Student: How does a binder grip a site where greasy and aromatic side chains lie among lysines and a histidine, mostly on beta strands? The target is a DUF3592 domain-containing protein from a Betaproteobacteria bacterium, and the binder is a nanobody.

The target sequence is: MKRLIPLMLLPWIGYAISGEITKQYWFDGEVERMGNETRFSTLMVTYQQTIDPNKRVNCTVFNKNGKTIAGASKRSSAYIAHLSFKLKDKYRYQQVEVACE

The starting nanobody is: QVQLVQSGGGLVQAGGSLRLSCAASVRTVRIVSLGWYRQAPGKQRELVADIESDGRKSYADSGKGRFTISRDNAKNTVYLQMNRLKPEDTAVYYCHALWFTDDAEDAWGQGTQVTVSS

Predicted structure:
């Protein structure tokens, strides 16, 4: 989900929304089950934008309370960036939000 | 690194069918997904279909019901069967691989032209 700035309250000086998350999913290729109770899963995000075919995209993951829990940066190829986040497995069962720019 | 080699494509009459193939040269990396994008002139590259490592398939609305993605895991090869082709399907079709090392990485195939004449 994207966070939007209400444009009616700001001057028209460059707050353009030029991209979107086109896919967001959990890739669970392996879950560690050792004496450690903490397990991790990978959140995969695909972001497509219209600015630059090689734009470096920055994405941030927030928990249900709005707290930042991860960030990643990736250079696009053909306007498309694929980012991954290694997150504690508990976040699969919570509503996380992702914002990219 | 993943190397993608595409085959298939070409010119076909509206209503016809084509099958695209893409072989991924992958030995030591964990594939997340294999799939197909397309790009028509003056338009952005768009997802057509992909298949995840667990077999889950996704289709864009534009080809849903007409296109079928499949995968031969032993060969790391993905196929796109395109039926009831329309002139609007005319585009360069790109195979796409997404894999994981310690970060997400992706690669594109060389592209193949699909032209659907009316």
């Amino acid at each position: 989900m994207k966070r939007l700035i209400p444009l009616m309250l700001l001057p028209w000086i460059g707050y353009a929304i030029s991209g979107e998350i086109t896919k967001q999913y959990w890739f669970d290729g392996e879950v560690e089950r050792m004496g450690n109770e903490t397990r991790f899963s990978t959140l995969m995000v695909t972001y497509q934008q219209t600015i630059d075919p090689n734009k470096r995209v920055n994405c941030t993951v927030f928990n249900k309370n709005g707290k930042t829990i991860a960030g990643a940066s990736k250079r696009s190829s053909a306007y498309i960036a694929h980012l991954s986040f290694k997150l504690k497995d508990k976040y699969r069962y919570q509503q996380v939000e992702v914002a990219c720019e | 690194q993943v190397q993608l080699v595409q085959s298939g494509g070409g010119l076909v009459q509206a209503g016809g069918s084509l099958r695209l193939s893409c072989a991924a040269s992958v030995r030591t990396v964990r594939i997340v997904s294999l799939g197909w994008y397309r790009q028509a002139p003056g338009k952005q590259r768009e997802l057509v279909a992909d298949i995840e490592s667990d077999g889950r398939k996704s289709y864009a609305d534009s080809g849903k019901g007409r296109f079928t993605i499949s995968r031969d895991n032993a060969k790391n090869t993905v196929y796109l069967q395109m039926n009831r082709l329309k002139p609007e399907d005319t585009a360069v079709y790109y195979c796409h691989a997404l894999w994981f090392t310690d970060d997400a990485e992706d690669a594109w195939g060389q592209g193949t032209q699909v032209t659907v004449s009316s």

Tutor: It has to cover nonpolar surface while giving polar groups suitable partners. All the structures and binding effects here are predicted by computer, not measured. Numbering runs sequentially along each chain, without an antibody scheme. Each step makes swaps in the binder and is compared with the baseline, the best design so far.

Student: We begin in CDR1 with Arg30 to Trp and Ile31 to Val. Arg30 rests on target Phe27, which Ile31 only grazes. A colleague expects poorer binding. Is that so?

Tutor: Yes, the prediction is far poorer, with no reliable binding pose. The loop may not accommodate a bulky indole, but the swaps' effects can't be separated.

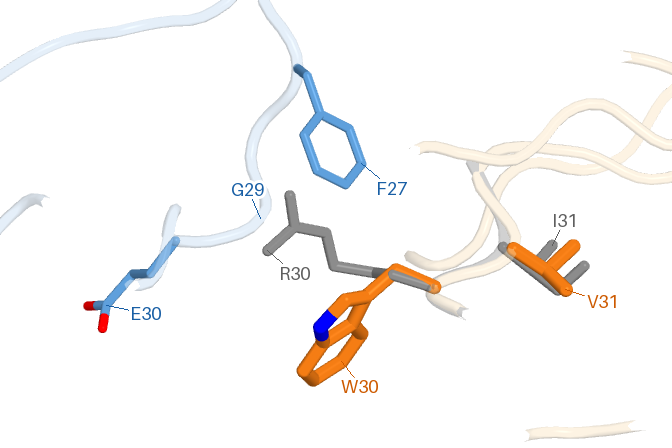
Arg30 to Trp and Ile31 to Val near target Phe27, Gly29 and Glu30, with old side chains gray, new ones orange and target residues blue. Dashes in these pictures mark polar contacts in a single prediction; a bond that most other predictions lack is treated as absent in the text.

Student: In CDR3, Phe100 lies against target Thr42. In deciding what to keep, should we expect Phe100 to Tyr to bind worse?

Tutor: No, it should bind about the same, so the baseline stays. Tyrosine keeps Thr42 and also reaches target Ser84. The ring probably does the work, with or without a hydroxyl.

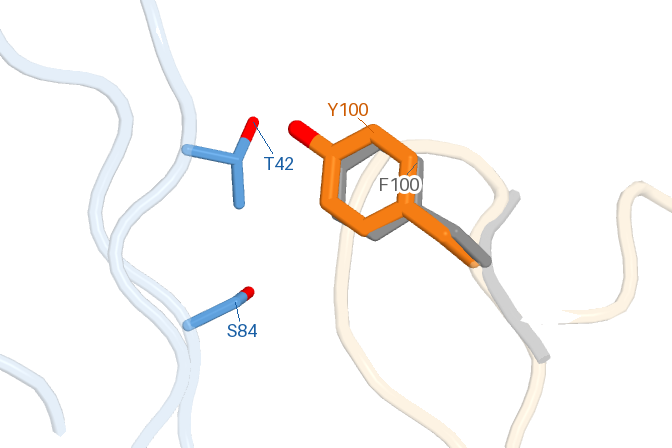
Phe100 to Tyr, with target Thr42 and Ser84.

Student: Next come Ser53 to Ile and Asp103 to Trp. Ser53 skims target Phe27, while Asp103 has a salt bridge to target Lys74 and a hydrogen bond to Ser84. Does the pair loosen the hold?

Tutor: Yes, the modelled hold is reduced. Ile53 finds no lasting contact, and Trp103 only brushes Ser84. Losing the aspartate's polar bonds is a plausible cause, although binder Asp106 takes over Lys74 and Ile53 may contribute.

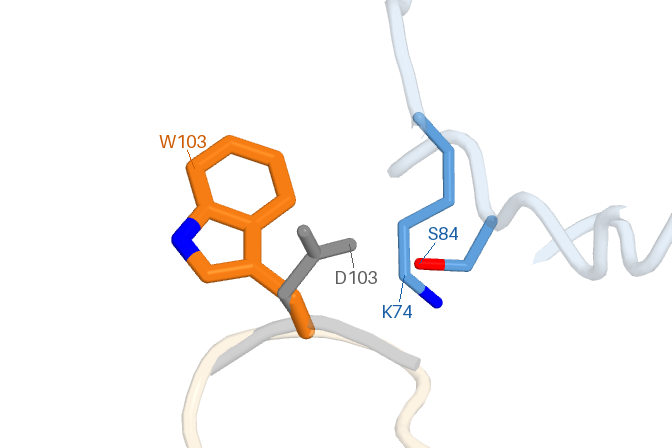
Asp103 to Trp, with target Lys74 and Ser84.

Student: My colleague predicts weaker binding for Ser58 to Asp with His96 to Thr. Ser58 just reaches target Lys23, and His96 both presses on and hydrogen-bonds to target His82. Do you agree?

Tutor: Yes, predicted binding is weaker. Asp58 gains a salt bridge to Lys23, but Thr96 loses hold of His82, and binder Asp103 loses its bond to Ser84. Threonine may be too short, though neither swap is tested alone.

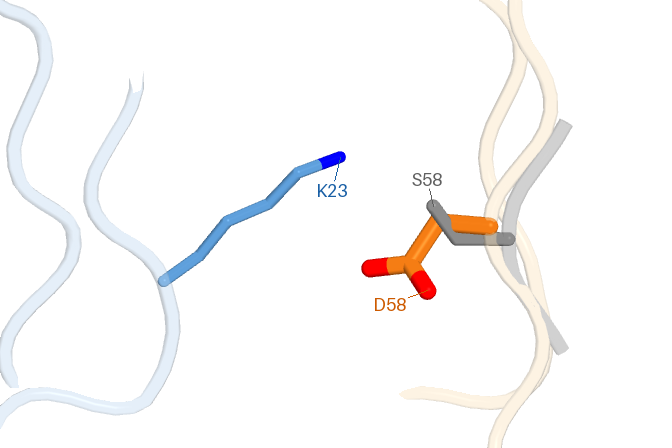
Ser58 to Asp, with target Lys23.

Student: Arg30 to Ala with Glu52 to Ala trims the side chain on target Phe27 and one that salt-bridges target Lys23. Should this variant bind worse?

Tutor: Yes, far worse in the model, which finds no convincing pose. Removing packing and a charge pair together may be too much, but their shares are unknown.

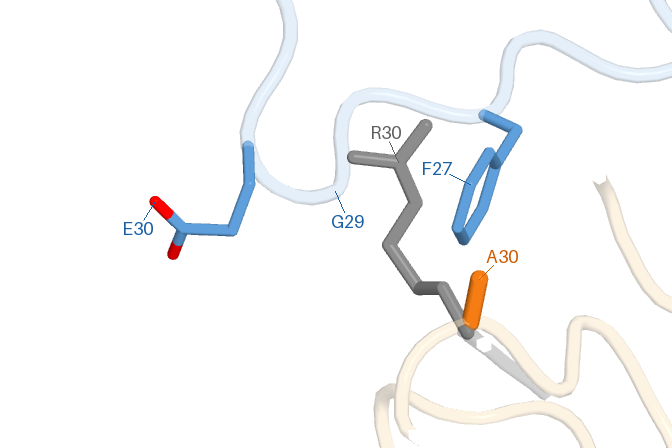
Arg30 to Ala, with target Phe27, Gly29 and Glu30.

Student: Leu98 in CDR3 sits against target His82. Does Leu98 to Asp reduce the grip?

Tutor: Yes, the predicted grip is greatly reduced, and no dependable pose remains. A carboxylate here probably has to shed water without finding a good partner in return.

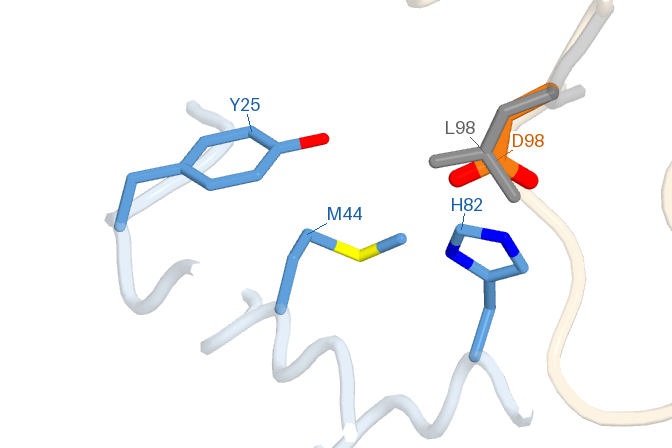
Leu98 to Asp, overlaid on the baseline's pose, with target Tyr25, Met44 and His82.

Student: Ala104 touches target His82, and its backbone hydrogen-bonds to target Lys74 and Ser84. Is my colleague justified in expecting poorer binding from Ala104 to Gln?

Tutor: Yes, it is computed to bind worse. Glutamine contacts His82, Leu83 and Ser84 and keeps the backbone bond to Lys74, but both it and binder Asp103 lose their hydrogen bonds to Ser84. A long polar side chain may disturb the loop's fit.

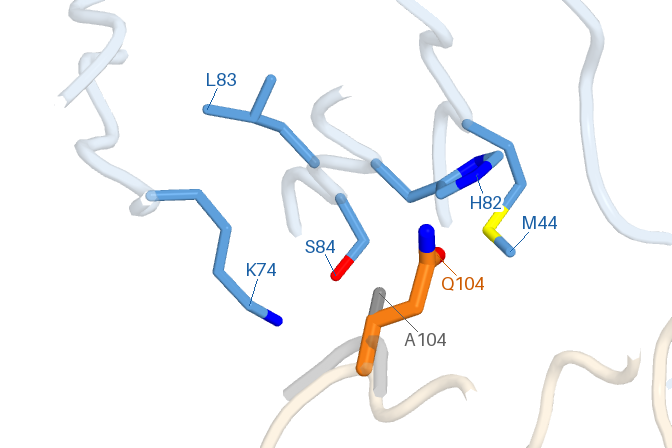
Ala104 to Gln, with target Met44, Lys74, His82, Leu83 and Ser84.

Student: Ala104 to Val replaces that same alanine beside target His82. Should it bind worse than the baseline?

Tutor: No, it should bind better, and it becomes the baseline. Valine nestles against target Met44, Leu83 and Ser84 and keeps the backbone bond to Lys74. Binder Asp103 retains its Ser84 bond, and Phe100 gains Met44. A compact hydrophobic branch seems to fill space without the disruption glutamine brings.

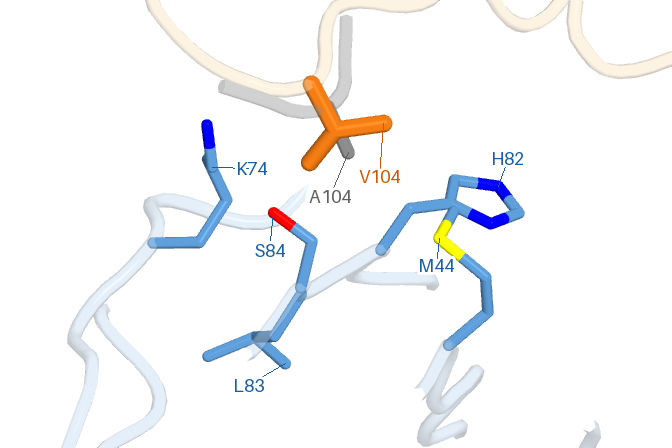
Ala104 to Val, with target Met44, Lys74, His82, Leu83 and Ser84.

Student: Phe100 now spans target Phe27, Thr42, Met44 and Ser84. Does Phe100 to Val weaken the hold?

Tutor: Yes, the predicted hold weakens. Valine keeps only Met44. Since tyrosine is tolerated, this position probably needs the reach of a broad ring.

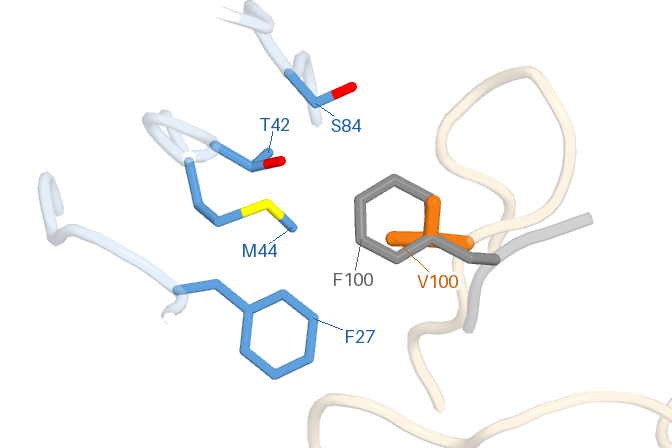
Phe100 to Val, with target Phe27, Thr42, Met44 and Ser84.

Student: Ile31 still only grazes target Phe27. My colleague thinks Ile31 to Leu binds more poorly. Does it?

Tutor: No, predicted binding is comparable, and we keep isoleucine. Leucine hardly meets Phe27 either. Nearby contacts shuffle, but this side chain seems too peripheral for the change in branching to matter.

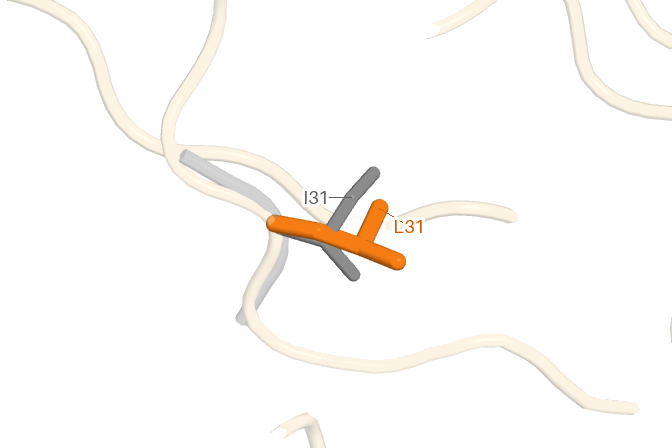
Ile31 to Leu, with no target residue near enough to be drawn.

Student: Take Glu52 to Tyr with Leu98 to Asp. Glu52 pairs with target Lys23 and leans on Tyr25, while Leu98 meets target Met44 and His82. Should we expect worse binding?

Tutor: Yes, far worse, with no trustworthy pose predicted. Asp98 alone does the same on the earlier baseline, so it could explain this, and we learn little about Tyr52.

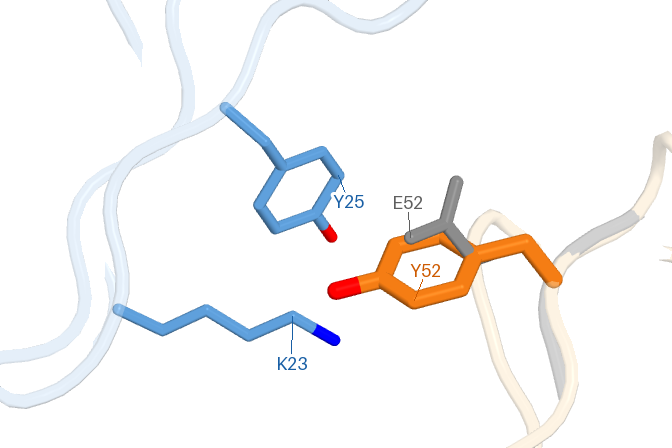
Glu52 to Tyr, overlaid on the baseline's pose, with target Lys23 and Tyr25.

Student: Arg30 now just skirts target Phe27 and Glu30, and Glu52 still contacts target Lys23 and Tyr25. Does Arg30 to Lys with Glu52 to Phe reduce the hold?

Tutor: No, the computed hold is about unchanged, so the baseline stands. Lys30 lies on Phe27, and Phe52 rests on Tyr25 without the salt bridge. Aromatic packing may make up for the lost charge pair, while lysine preserves a long, positive side chain.

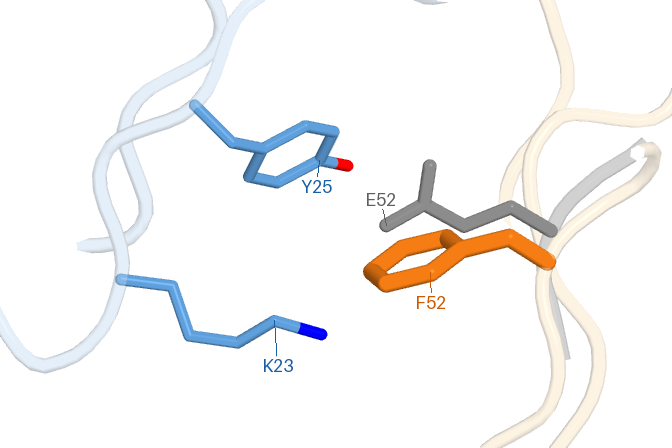
Glu52 to Phe, with target Lys23 and Tyr25.

Student: Now Glu52 to Phe comes with Arg56 to Tyr, both in CDR2. Glu52 has those same partners, and Arg56 hydrogen-bonds to the backbone of target Trp26. Is binding poorer, as my colleague suspects?

Tutor: No, it is predicted to be stronger, and both swaps join the baseline. Phe52 lies against Tyr25, while Tyr56 makes no persistent target contact. Binder Val32 gains Met44 as Leu98 and Phe100 lose it. Ring packing may help, but Phe52 with Lys30 shows no gain, so neither swap can take sole credit.

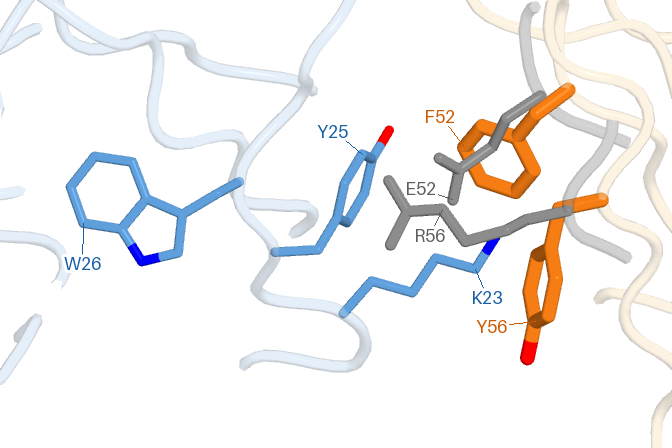
Glu52 to Phe and Arg56 to Tyr, with target Lys23, Tyr25 and Trp26.

Student: Val32 in CDR1 now touches target Phe27 and Met44. Should Val32 to Ile bind worse?

Tutor: No, it should bind about equally, and valine stays. Isoleucine keeps Phe27 but loses Met44. Either branched hydrophobic residue appears adequate.

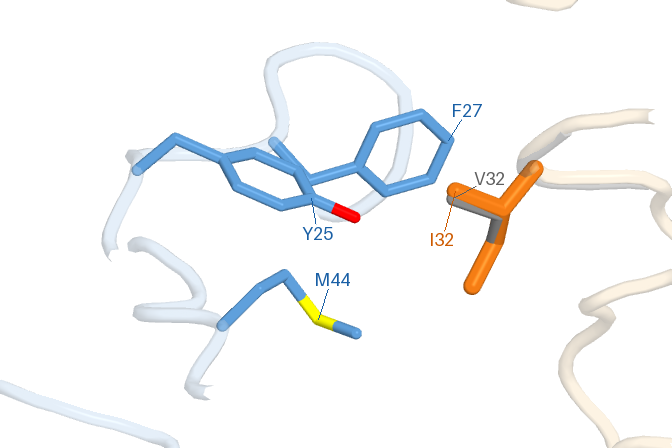
Val32 to Ile, with target Tyr25, Phe27 and Met44.

Student: Ser58 is only just in touch with target Lys23. Does Ser58 to Phe loosen the grip?

Tutor: Yes, the modelled grip is much weaker. The ring finds no stable target contact, and binder Leu98 and Phe100 actually regain Met44. The contacts don't explain so large a drop.

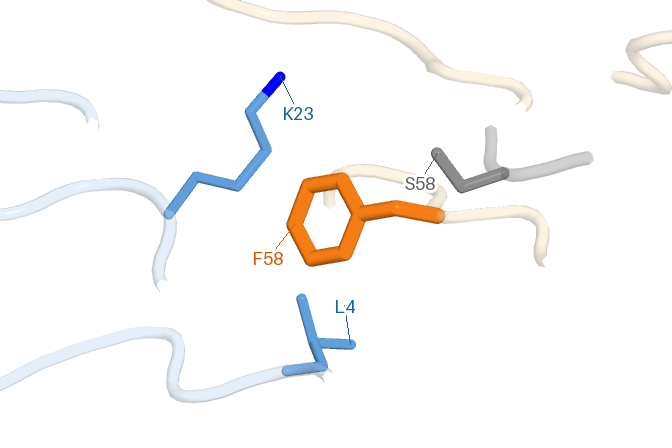
Ser58 to Phe, with target Leu4 and Lys23.

Student: Asp106 in CDR3 leans on target His82. My colleague expects Asp106 to Ser to bind more poorly. Would it?

Tutor: No, computed binding is similar, and the baseline stays. Serine scarcely reaches His82, while binder Phe52 gains target Lys23 and Phe27. The aspartate's contact seems dispensable, or those gains offset its loss.

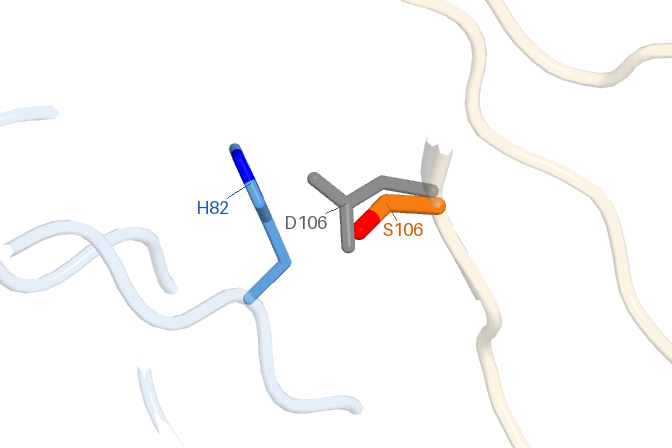
Asp106 to Ser, with target His82.

Student: Leu98 still rests on target His82. Should Leu98 to Glu give a worse binder?

Tutor: Yes, a far worse one by prediction, without a credible pose. The longer acid fares like aspartate, suggesting that negative charge suits this spot poorly at either length.

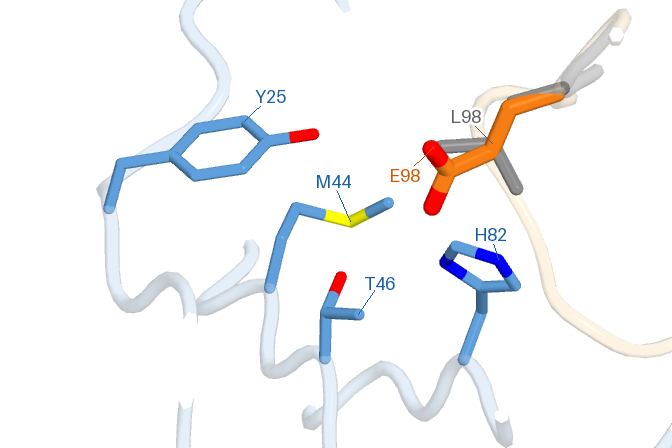
Leu98 to Glu, overlaid on the baseline's pose, with target Tyr25, Met44, Thr46 and His82.

Student: Consider Ser58 to Thr, at the fringe of target Lys23, with Leu98 to Phe, on target His82. Is the hold reduced?

Tutor: Yes, the predicted hold drops sharply. Thr58 hydrogen-bonds to Lys23, and Phe98 trades His82 for Met44, which binder Val32 loses. Position 98 may need leucine's shape as well as its greasiness. However, every variant replacing Ser58 also loses ground, so either swap could be responsible.

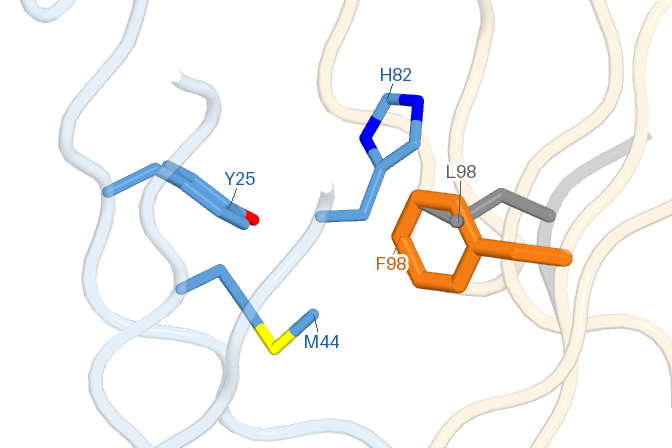
Leu98 to Phe, with target Tyr25, Met44 and His82.

Student: His96 still lies against target His82 and hydrogen-bonds to it. Does His96 to Tyr bind more poorly, as my colleague believes?

Tutor: Yes, far more poorly in the prediction. Tyrosine keeps both interactions with His82, but binder Asp103 loses its Ser84 bond, and Val32 and Val104 lose Met44. The larger ring may push its neighbours out of place, so keeping a residue's own contacts is no guarantee.

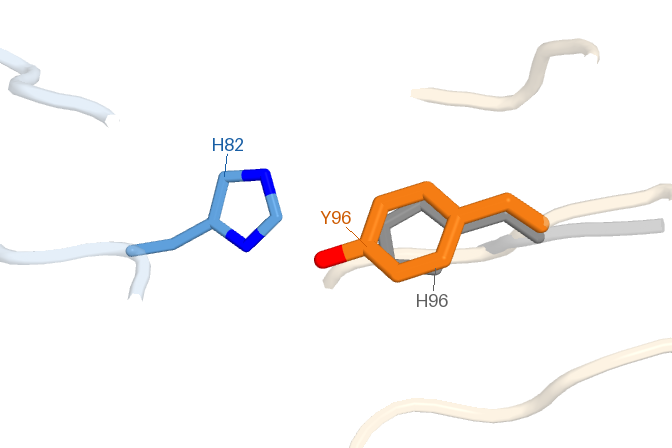
His96 to Tyr, with target His82.

Student: Which design comes out best overall?

Tutor: The one carrying Ala104 to Val, Glu52 to Phe and Arg56 to Tyr. It is predicted to bind far better than the start, with moderate confidence in its modelled interface.

Its sequence is: QVQLVQSGGGLVQAGGSLRLSCAASVRTVRIVSLGWYRQAPGKQRELVADIFSDGYKSYADSGKGRFTISRDNAKNTVYLQMNRLKPEDTAVYYCHALWFTDDVEDAWGQGTQVTVSS

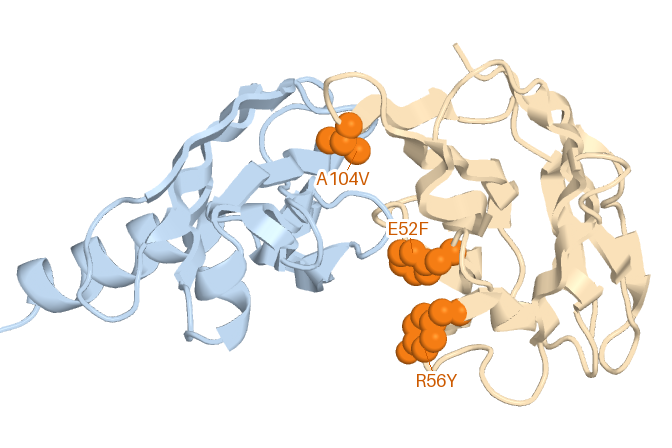
The whole final complex, with the target pale blue, the binder pale orange and side chains that differ from the start as orange spheres.

Student: So what does this target want from a binder?

Tutor: The predictions favor a closely fitted CDR3. Keep His96 and Leu98 against target His82, an aromatic ring at 100, and Asp103 to pair with target Lys74 and Ser84. Position 104 does best with compact, hydrophobic valine, among target Met44, His82, Leu83 and Ser84.

Elsewhere they favor a branched hydrophobic residue at 32 against target Phe27, and Phe52 on target Tyr25 in combination with Tyr56. A long, positive residue looks safest at 30, where arginine ends up salt-bridging target Glu30. Binder Asp50 pairs with target Lys23, and framework residues Tyr37, Arg45 and Trp108 cover target Gln48, Ser77, Ala78 and Ile80, though no swap tests these. Positions 31 and 106 tolerate the modest changes tried.

The predictions argue against acids at 98, tyrosine at 96, valine at 100, glutamine at 104 and phenylalanine at 58. Along these strands, they favor side chains that fill the available space and leave the neighbouring contacts in place.